The target is a CpXC domain-containing protein.

Target sequence: MLLPAAVRPYAADVDGTDSRVRCAIALSGSKDLRIQLCGRLKRGLFGRNQLLADGNVLCVALHQPDGDVPLFDSRCDGYANVLDDRQPPAPIPLHPAICPKCRNAAFQVRLTFEYPEAEELAAFANPDNMFTWVWLSLRCTRCHAVFRGDFTAD

Starting minibinder: GRIVQEAYRRNRFGNPQFIVVERLDDGDYDIYFFPIVNGRLFTRRHRSPRPYVFRSEPDPDVYFVAFRDDRGDLVLIAFVNGRRYVAIVPD

The predicted pose of the binder on its target:
């Protein structure tokens, strides 16, 4: 079963096929997470809420007392969603993810990784990191608003 | 759909990659990726509700064309350092 190495220690409820793997994220058995984010949570019409990159950069980390644990960093793991080819300078500081609807700071996180077909993957020594597309979902634990984003890593 | 973007670049794994973006009638996009891995051309398709802009990295030894043929198939013909690659993607 394919899954990025950075995510594997925190993955729960892993499900999917050889080409598309989904998981929830848990820390010490809890799926109620504080998230450090370089990106934006944007409310949309009719509940179509978005997780957006900040320019060409998306970084998502789990906050814990000993420090932040990176799950995804577009500068290392792939490209962020590029609607504008201007690139912010690095480094970009992380900030706590806060629900823009109710101001809650706790989220449930789900990730989906799409991988190339097995024939293409056979050319690579480390197929776990060869994902080509990432979907991220942050669900506010208080108001249940869901912020979704998809990002190419191809 | 209508082709709205064509790009060439090396992907994050260092492989040559051609990209074709089509806008569909419902406003969604199909994004086709054509990486060359170990001398073989592959095809991937992703449906997206959002436009993406891919930076192209020009190379004088690389060119390609992409089009929908009379049967509706998406055709990519690419030349990389004199070697010809062809992909045909059914609708």
């Amino acid at each position: 079963m394919l899954l990025p190495a950075a995510v594997r220690p925190y993955a729960a409820d892993v499900d999917g096929t050889d080409s598309r793997v989904r998981c929830a994220i848990a820390l010490s058995g809890s799926k109620d997470l504080r998230i450090q984010l370089c990106g934006r949570l944007k409310r949309g019409l009719f509940g179509r809420n978005q997780l957006l990159a900040d320019g060409n950069v998306l970084c998502v980390a789990l906050h814990q007392p000993d420090g932040d644990v990176p799950l995804f960093d577009s500068r290392c793991d792939g490209y962020a969603n590029v609607l504008d080819d201007r690139q912010p300078p690095a480094p970009i500081p992380l900030h706590p993810a806060i629900c823009p609807k109710c101001r809650n700071a706790a989220f449930q996180v789900r990730l989906t990784f799409e991988y190339p077909e097995a024939e293409e993957l056979a050319a690579f020594a480390n197929p776990d990191n060869m994902f080509t597309w990432v979907w991220l979902s942050l669900r506010c634990t208080r108001c249940h608003a869901v912020f979704r984003g998809d990002f190419t890593a191809d | 759909g209508r082709i709205v973007q064509e790009a060439y670049r090396r992907n994050r794994f260092g492989n040559p990659q051609f990209i074709v973006v089509e806008r569909l009638d419902d406003g969604d996009y199909d994004i086709y990726f054509f990486p060359i891995v170990n001398g073989r051309l592959f095809t991937r398709r992703h449906r997206s509700p959002r436009p993406y802009v891919f930076r192209s990295e020009p190379d004088p030894d690389v060119y390609f064309v992409a089009f929908r043929d009379d049967r509706g198939d998406l055709v990519l013909i690419a030349f990389v350092n004199g070697r010809r690659y062809v992909a045909i993607v059914p609708d």

Every structure and effect on binding described here comes from computation, not experiment.

## Trial 1: Asn15 and Pro35

If the binder takes glutamine in place of Asn15 and tyrosine in place of Pro35, its complex is predicted to form far less readily. On strand 2, Gln15 loses a faint contact with target Phe124. On strand 3, Tyr35 gains a hydrogen bond to target Asp154. These contacts don't explain the drop, though the large ring may be hard to accommodate. The starting design remains the baseline.

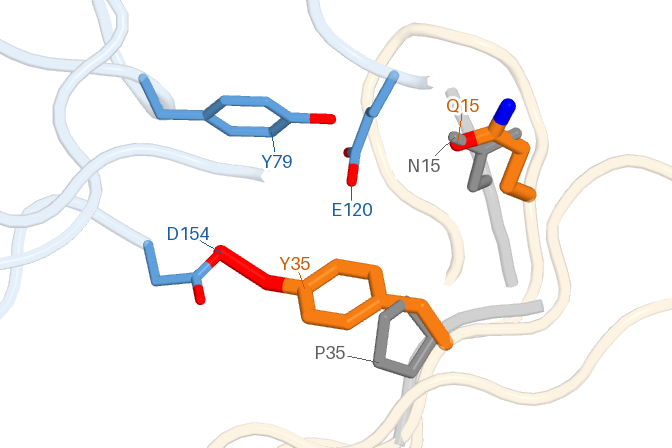
Tyrosine for Pro35 and glutamine for Asn15, with old side chains gray, new ones orange, and target Tyr79, Glu120 and Asp154 blue. These views use one predicted model apiece and draw its polar contacts as dashes; some don't hold up in repeat predictions, and the text doesn't count them.

## Trial 2: Phe13 and His46

With glutamate in place of Phe13 and tyrosine in place of His46, the modelled association seems to deteriorate. The binder's loop residue Phe13 lies against target Phe124 and Met130, a greasy patch that probably suits a carboxylate poorly, and Glu13 only grazes Phe124. On strand 4, Tyr46 trades a hydrogen bond to target Glu114 for one to Thr132. The binder also shifts, and its Arg12 loses hydrogen bonds to the target backbone.

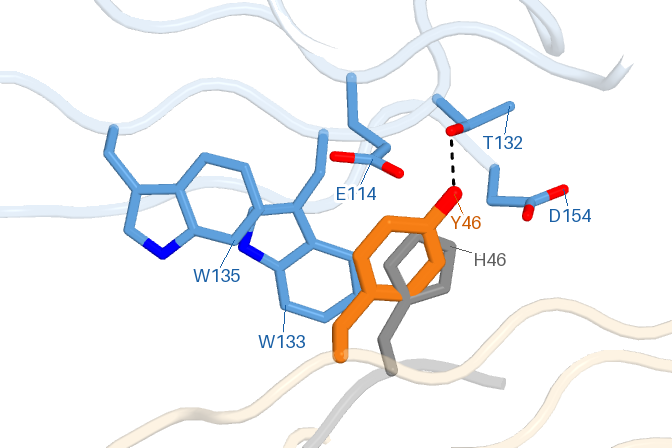
Tyrosine for His46, beside target Glu114, Thr132, Trp133 and Trp135.

## Trial 3: Arg40 and Leu74

Lysine in place of Arg40, with valine in place of Leu74, seems to help predicted binding. In its loop, Lys40 keeps arginine's packing and salt bridge with target Glu119, while position 74, on strand 6, has no lasting target contact either way. The contacts don't account for the gain, and both substitutions enter the baseline.

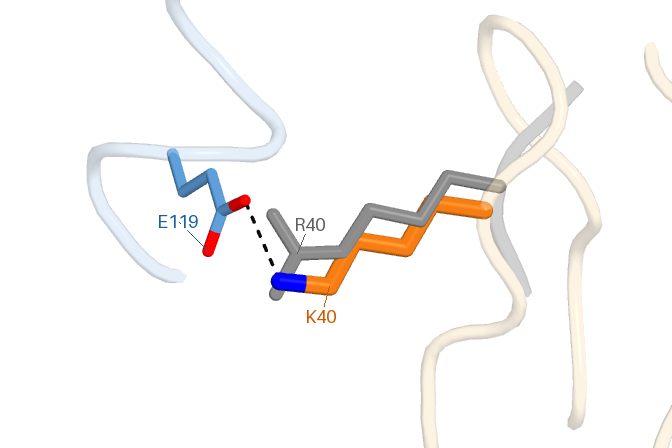
Lysine for Arg40, beside target Glu119.

## Trial 4: Arg12 and Val37

For histidine in place of Arg12 and alanine in place of Val37, the prediction is impaired binding. From a binder loop, Arg12 hydrogen-bonds to the backbone of target Asp77, Asn129, Phe131 and Ala153, a job well suited to a long side chain rich in donors. In a shifted pose, His12 instead meets target Ala80 and Leu83. In another loop, Ala37 gives up most of valine's packing against target Glu120 and Phe124. Either loss could matter.

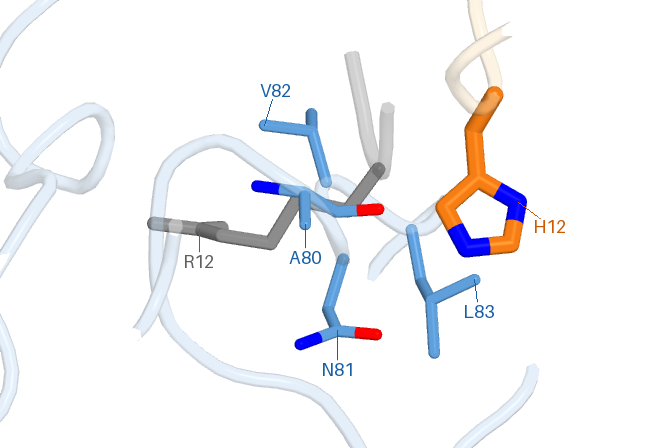
Histidine for Arg12, with the old binder overlaid on the new pose near target Ala80 and Leu83.

## Trial 5: Phe13 and Asn15

Putting tryptophan in place of Phe13 and methionine in place of Asn15 leaves predicted affinity about the same. Trp13 still covers target Phe124 and Met130 and extends to Phe131, Thr132 and Asp154, while Met15 settles against target Phe124. The patch apparently tolerates a larger aromatic ring, but the added contact brings no net gain, and neither substitution is kept.

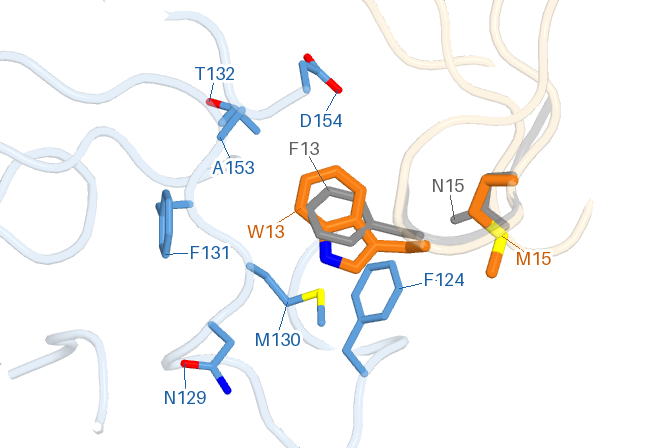
Tryptophan for Phe13 and methionine for Asn15, near target Phe124, Met130 and Phe131.

## Trial 6: Arg9 and Val53

If the binder takes alanine in place of Arg9 and tyrosine in place of Val53, the complex is expected to form about as readily. On strand 1, Ala9 loses arginine's hydrogen bond to the backbone of target Asp154. In a loop, Tyr53 loses valine's contact with target Leu83. Both interactions look dispensable, and the baseline stands.

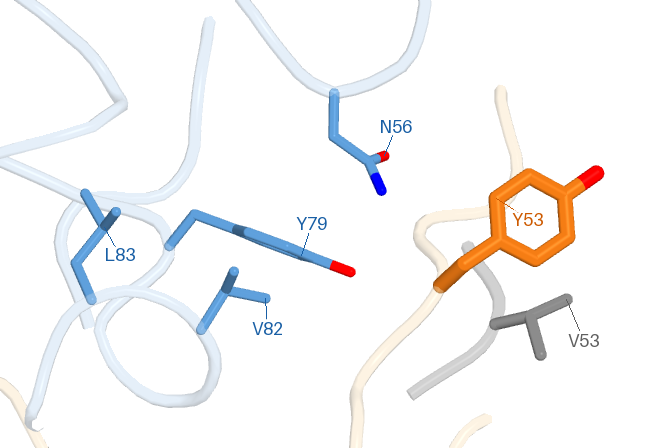
Tyrosine for Val53, near target Tyr79, Val82 and Leu83.

## Trial 7: Asn38 and Ile88

With glutamine in place of Asn38 and threonine in place of Ile88, the computed association seems to improve. The loop residue Asn38 only brushes target Ala123, whereas glutamine, a methylene longer, rests against it. Position 88, on strand 7, holds no target contact before or after. Elsewhere, binder Phe54 gains target Tyr79 as binder Val53 leaves target Leu83. The extra reach may help, but it isn't tested alone. Both substitutions carry forward.

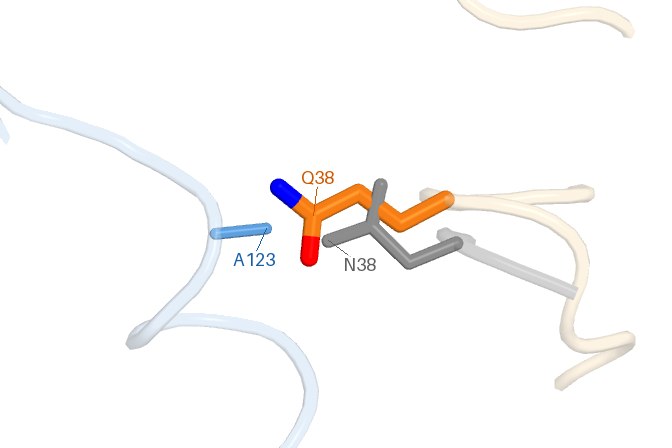
Glutamine for Asn38, beside target Ala123.

## Trial 8: Phe33 and Arg44

Isoleucine in place of Phe33, with tyrosine in place of Arg44, seems to hurt predicted binding severely. From strand 4, Arg44 forms salt bridges with target Glu120 and Asp154. Neutral Tyr44 hydrogen-bonds to Glu120 but can replace neither bridge. On strand 3, Ile33 keeps phenylalanine's contact with target Trp133 and loses Asp154. Leaving those acids without their positive partner is a plausible cause.

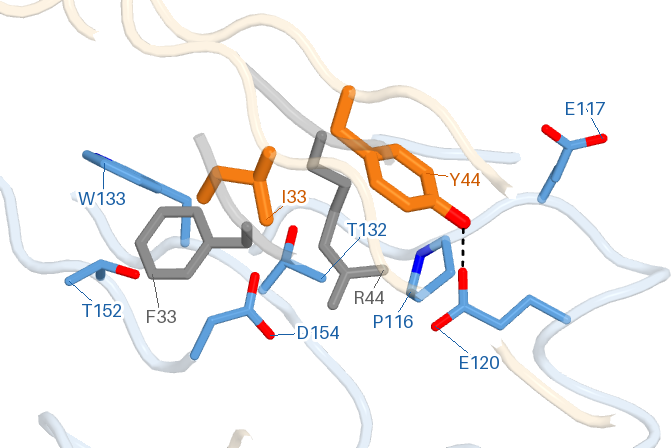
Tyrosine for Arg44 and isoleucine for Phe33, near target Glu120, Trp133 and Asp154.

## Trial 9: Arg12 and Arg55

For leucine in place of Arg12 and threonine in place of Arg55, the calculation gives weaker binding. Leucine's side chain cannot donate hydrogen bonds, and in a shifted pose it lies against target Asn81 and Arg86. In its loop, Thr55 loses only glancing contacts with target Asn81 and Val82, so the missing Arg12 network is the likelier cause.

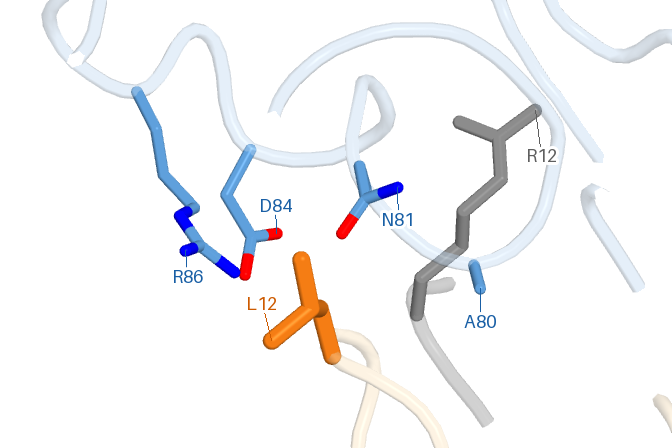
Leucine for Arg12, with the old binder overlaid on the new pose near target Asn81 and Arg86.

## Trial 10: Arg10 and Val37

Putting alanine in place of Arg10 and isoleucine in place of Val37 compromises predicted affinity. On strand 1, Ala10 loses only a light touch on target Leu83. Ile37 keeps target Glu120 but exchanges Phe124 for Glu117 and Glu119, polar company for a hydrocarbon. The pose moves, costing binder Arg12 and Gln38 some packing. Position 37 may have little spare room, although Arg10 could matter indirectly.

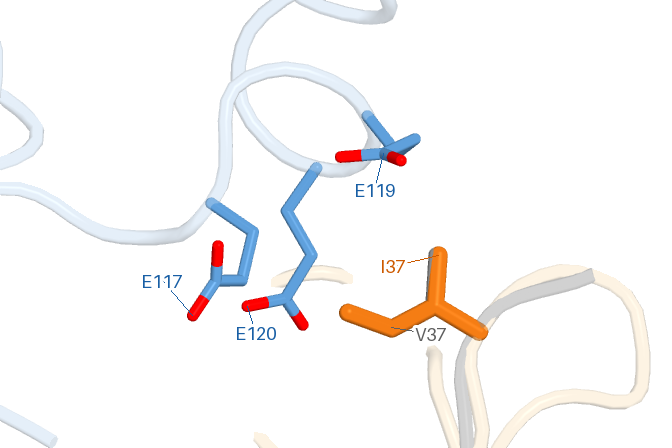
Isoleucine for Val37, with the old binder overlaid on the new pose near target Glu117, Glu119 and Glu120.

## Trial 11: Lys40 and Arg55

If the binder takes glutamate in place of Lys40 and isoleucine in place of Arg55, the complex is predicted to form less readily. The salt bridge to target Glu119 gives way to two negative charges close together, while Ile55 sheds only marginal contacts. Repulsion is the natural reading.

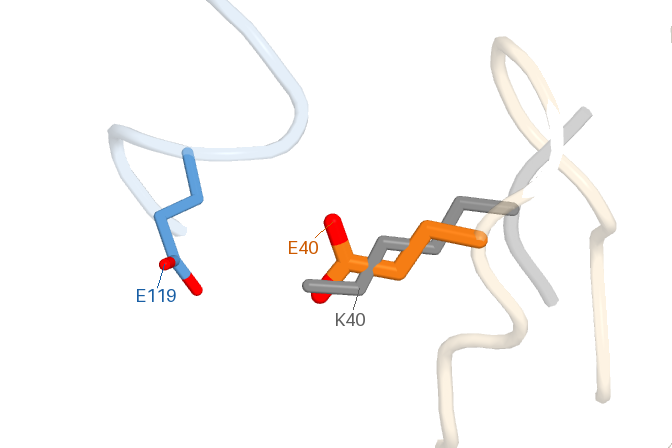
Glutamate for Lys40, beside target Glu119.

## Trial 12: Arg12 and Lys40

With tyrosine in place of Arg12 and arginine in place of Lys40, the modelled association seems to weaken. Arg40 preserves the bridge to target Glu119, but the binder shifts and Tyr12 sits on target Leu83, making none of arginine's hydrogen bonds. New polar contacts from binder Arg50 and Tyr52 to target Asp150 apparently fail to compensate.

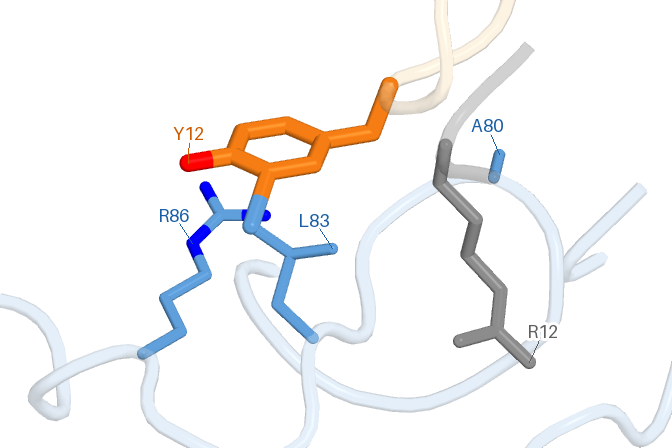
Tyrosine for Arg12, with the old binder overlaid on the new pose near target Ala80, Leu83 and Arg86.

## Trial 13: Phe33 and Lys40

Tyrosine in place of Phe33, with arginine in place of Lys40, seems to hurt computed binding. Tyr33 retains the packing against target Trp133 and Asp154 and adds a hydrogen bond to Thr152, while Arg40 still pairs with target Glu119. The contacts offer no explanation. Burying the hydroxyl may be costly, or lysine may be preferable at position 40, which would fit trial 3.

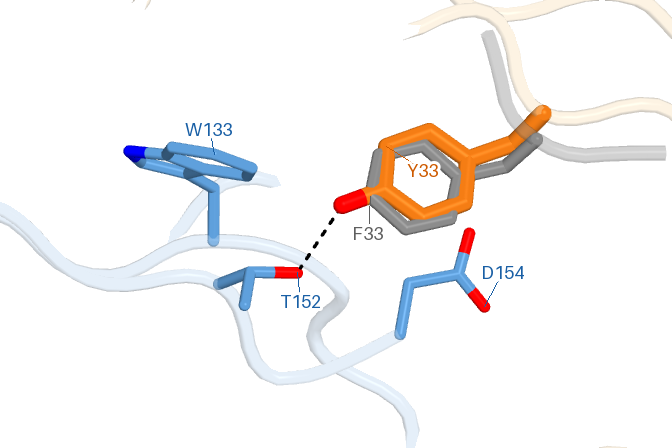
Tyrosine for Phe33, beside target Trp133, Thr152 and Asp154.

## Trial 14: Arg12 and Phe42

For glutamate in place of Arg12 and valine in place of Phe42, the prediction is greatly impaired binding. The variant cannot be placed reliably on the target, so its contacts are unknown. In the baseline, Arg12 lies against target Asp77, and the loop residue Phe42 covers target Glu119 and Glu120. A carboxylate would presumably be unwelcome at the first site, and valine would cover less of the second.

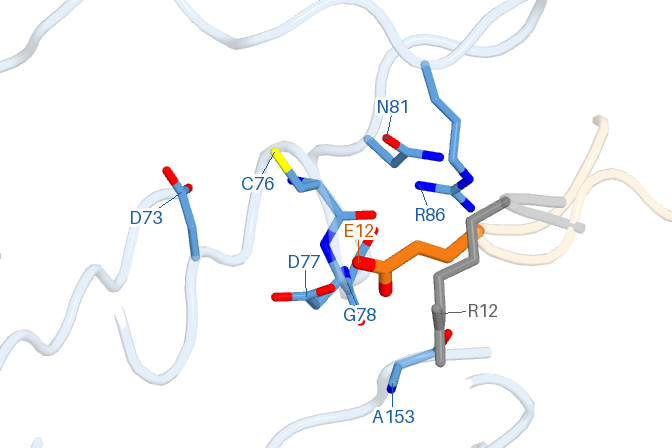
Glutamate for Arg12, with the variant overlaid on the baseline pose near target Asp77, Gly78 and Ala153.

## Trial 15: Ile31 and His46

Putting lysine in place of Ile31 and asparagine in place of His46 lowers expected affinity. On strand 3, Lys31 touches target Trp133 more fully than isoleucine does. Asn46 keeps histidine's contact with that tryptophan and hydrogen-bonds to target Glu114 instead of packing against it. Binder Phe54 also loses target Tyr79. The cause is unclear, though losing the histidine ring or partly burying a charge could contribute.

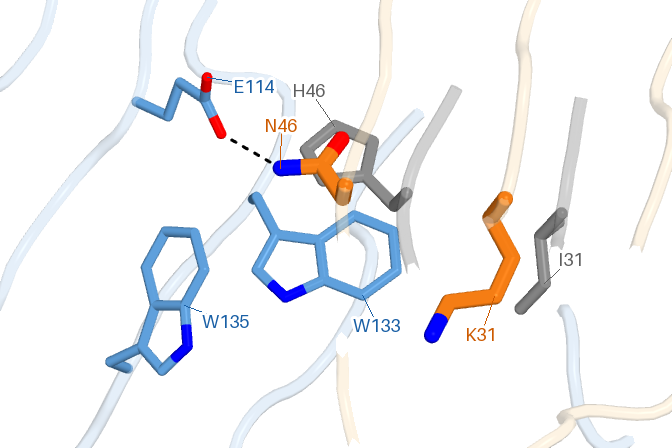
Asparagine for His46 and lysine for Ile31, near target Glu114, Trp133 and Trp135.

## Trial 16: Ile19 and Thr43

If the binder takes valine in place of Ile19 and alanine in place of Thr43, the complex is predicted to form more readily. Neither position 19, on strand 2, nor position 43, in a loop, makes a lasting target contact before or after. The effect is presumably indirect, perhaps through the positioning of binder Phe42 and Arg44. Both substitutions join the baseline.

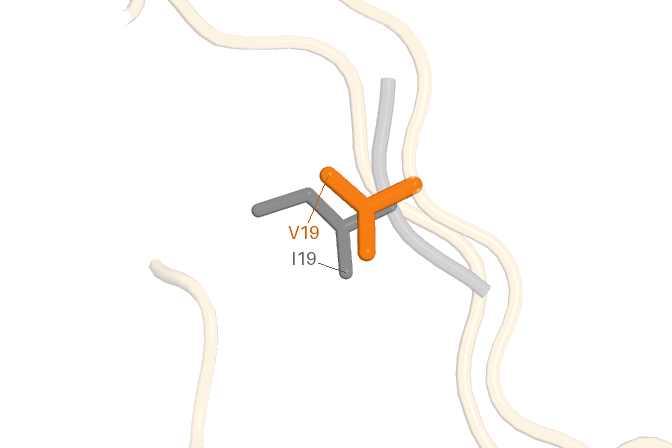
Valine for Ile19, with no target residue near enough to show.

## Trial 17: Arg12 and Gln38

With threonine in place of Arg12 and tyrosine in place of Gln38, the computed association seems to deteriorate. Tyr38 keeps target Ala123 and adds a hydrogen bond to the backbone of Glu120. The short Thr12 meets target Tyr79 and Ala80 in a shifted pose, where binder Tyr52 and Phe54 lose their hold on Tyr79. Losing arginine's network probably outweighs the new contacts.

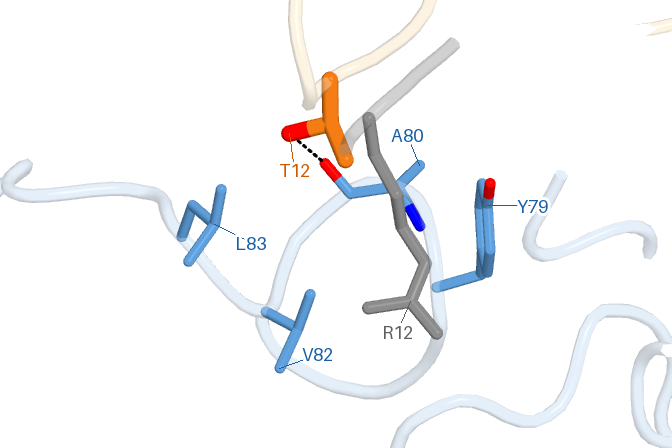
Threonine for Arg12, with the old binder overlaid on the new pose near target Tyr79 and Ala80.

## The resulting design

The best design is: GRIVQEAYRRNRFGNPQFVVVERLDDGDYDIYFFPIVQGKLFARRHRSPRPYVFRSEPDPDVYFVAFRDDRGDVVLIAFVNGRRYVATVPD

It carries Val19, Gln38, Lys40, Ala43, Val74 and Thr88, and is predicted to bind far better than the start, with a confidently modelled interface. Of these residues, only Gln38 and Lys40 steadily touch the target. The substitutions arrive in pairs, so none earns individual credit.

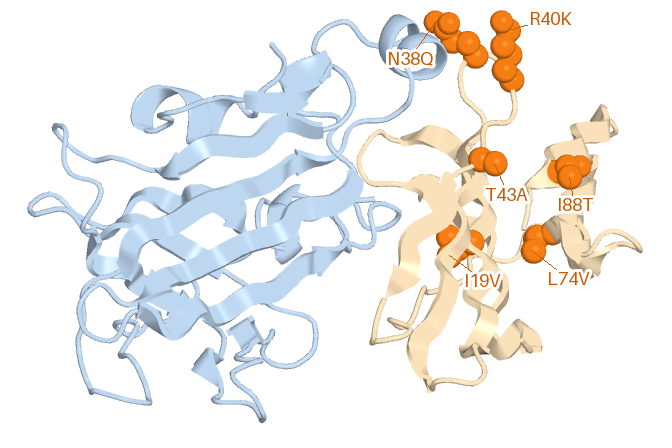
The final complex, with the target pale blue, the binder pale orange and side chains that differ from the start as orange spheres.

The predictions most consistently favor arginine at binder position 12, bonded to the backbone of target Asp77, Asn129, Phe131 and Ala153. Every variant replacing it fares worse and shifts or loses the pose, although each carries a second substitution. They also favor positive charges facing the target's acids: Arg44 for Glu120 and Asp154, and Lys40 for Glu119.

Around these, the favored binder presents rings: phenylalanine or tryptophan at 13 against target Phe124 and Met130, Phe33 and His46 against target Trp133, and Phe42 over target Glu119 and Glu120. Binder Tyr52 and Phe54 also meet target Tyr79, though neither is varied. Valine is the favored size at 37, and Gln38 reaches target Ala123.

The predictions argue against acidic residues at binder positions 12, 13 and 40, against a neutral replacement such as tyrosine for Arg44, and against gaining new contacts at the price of displacing Arg12.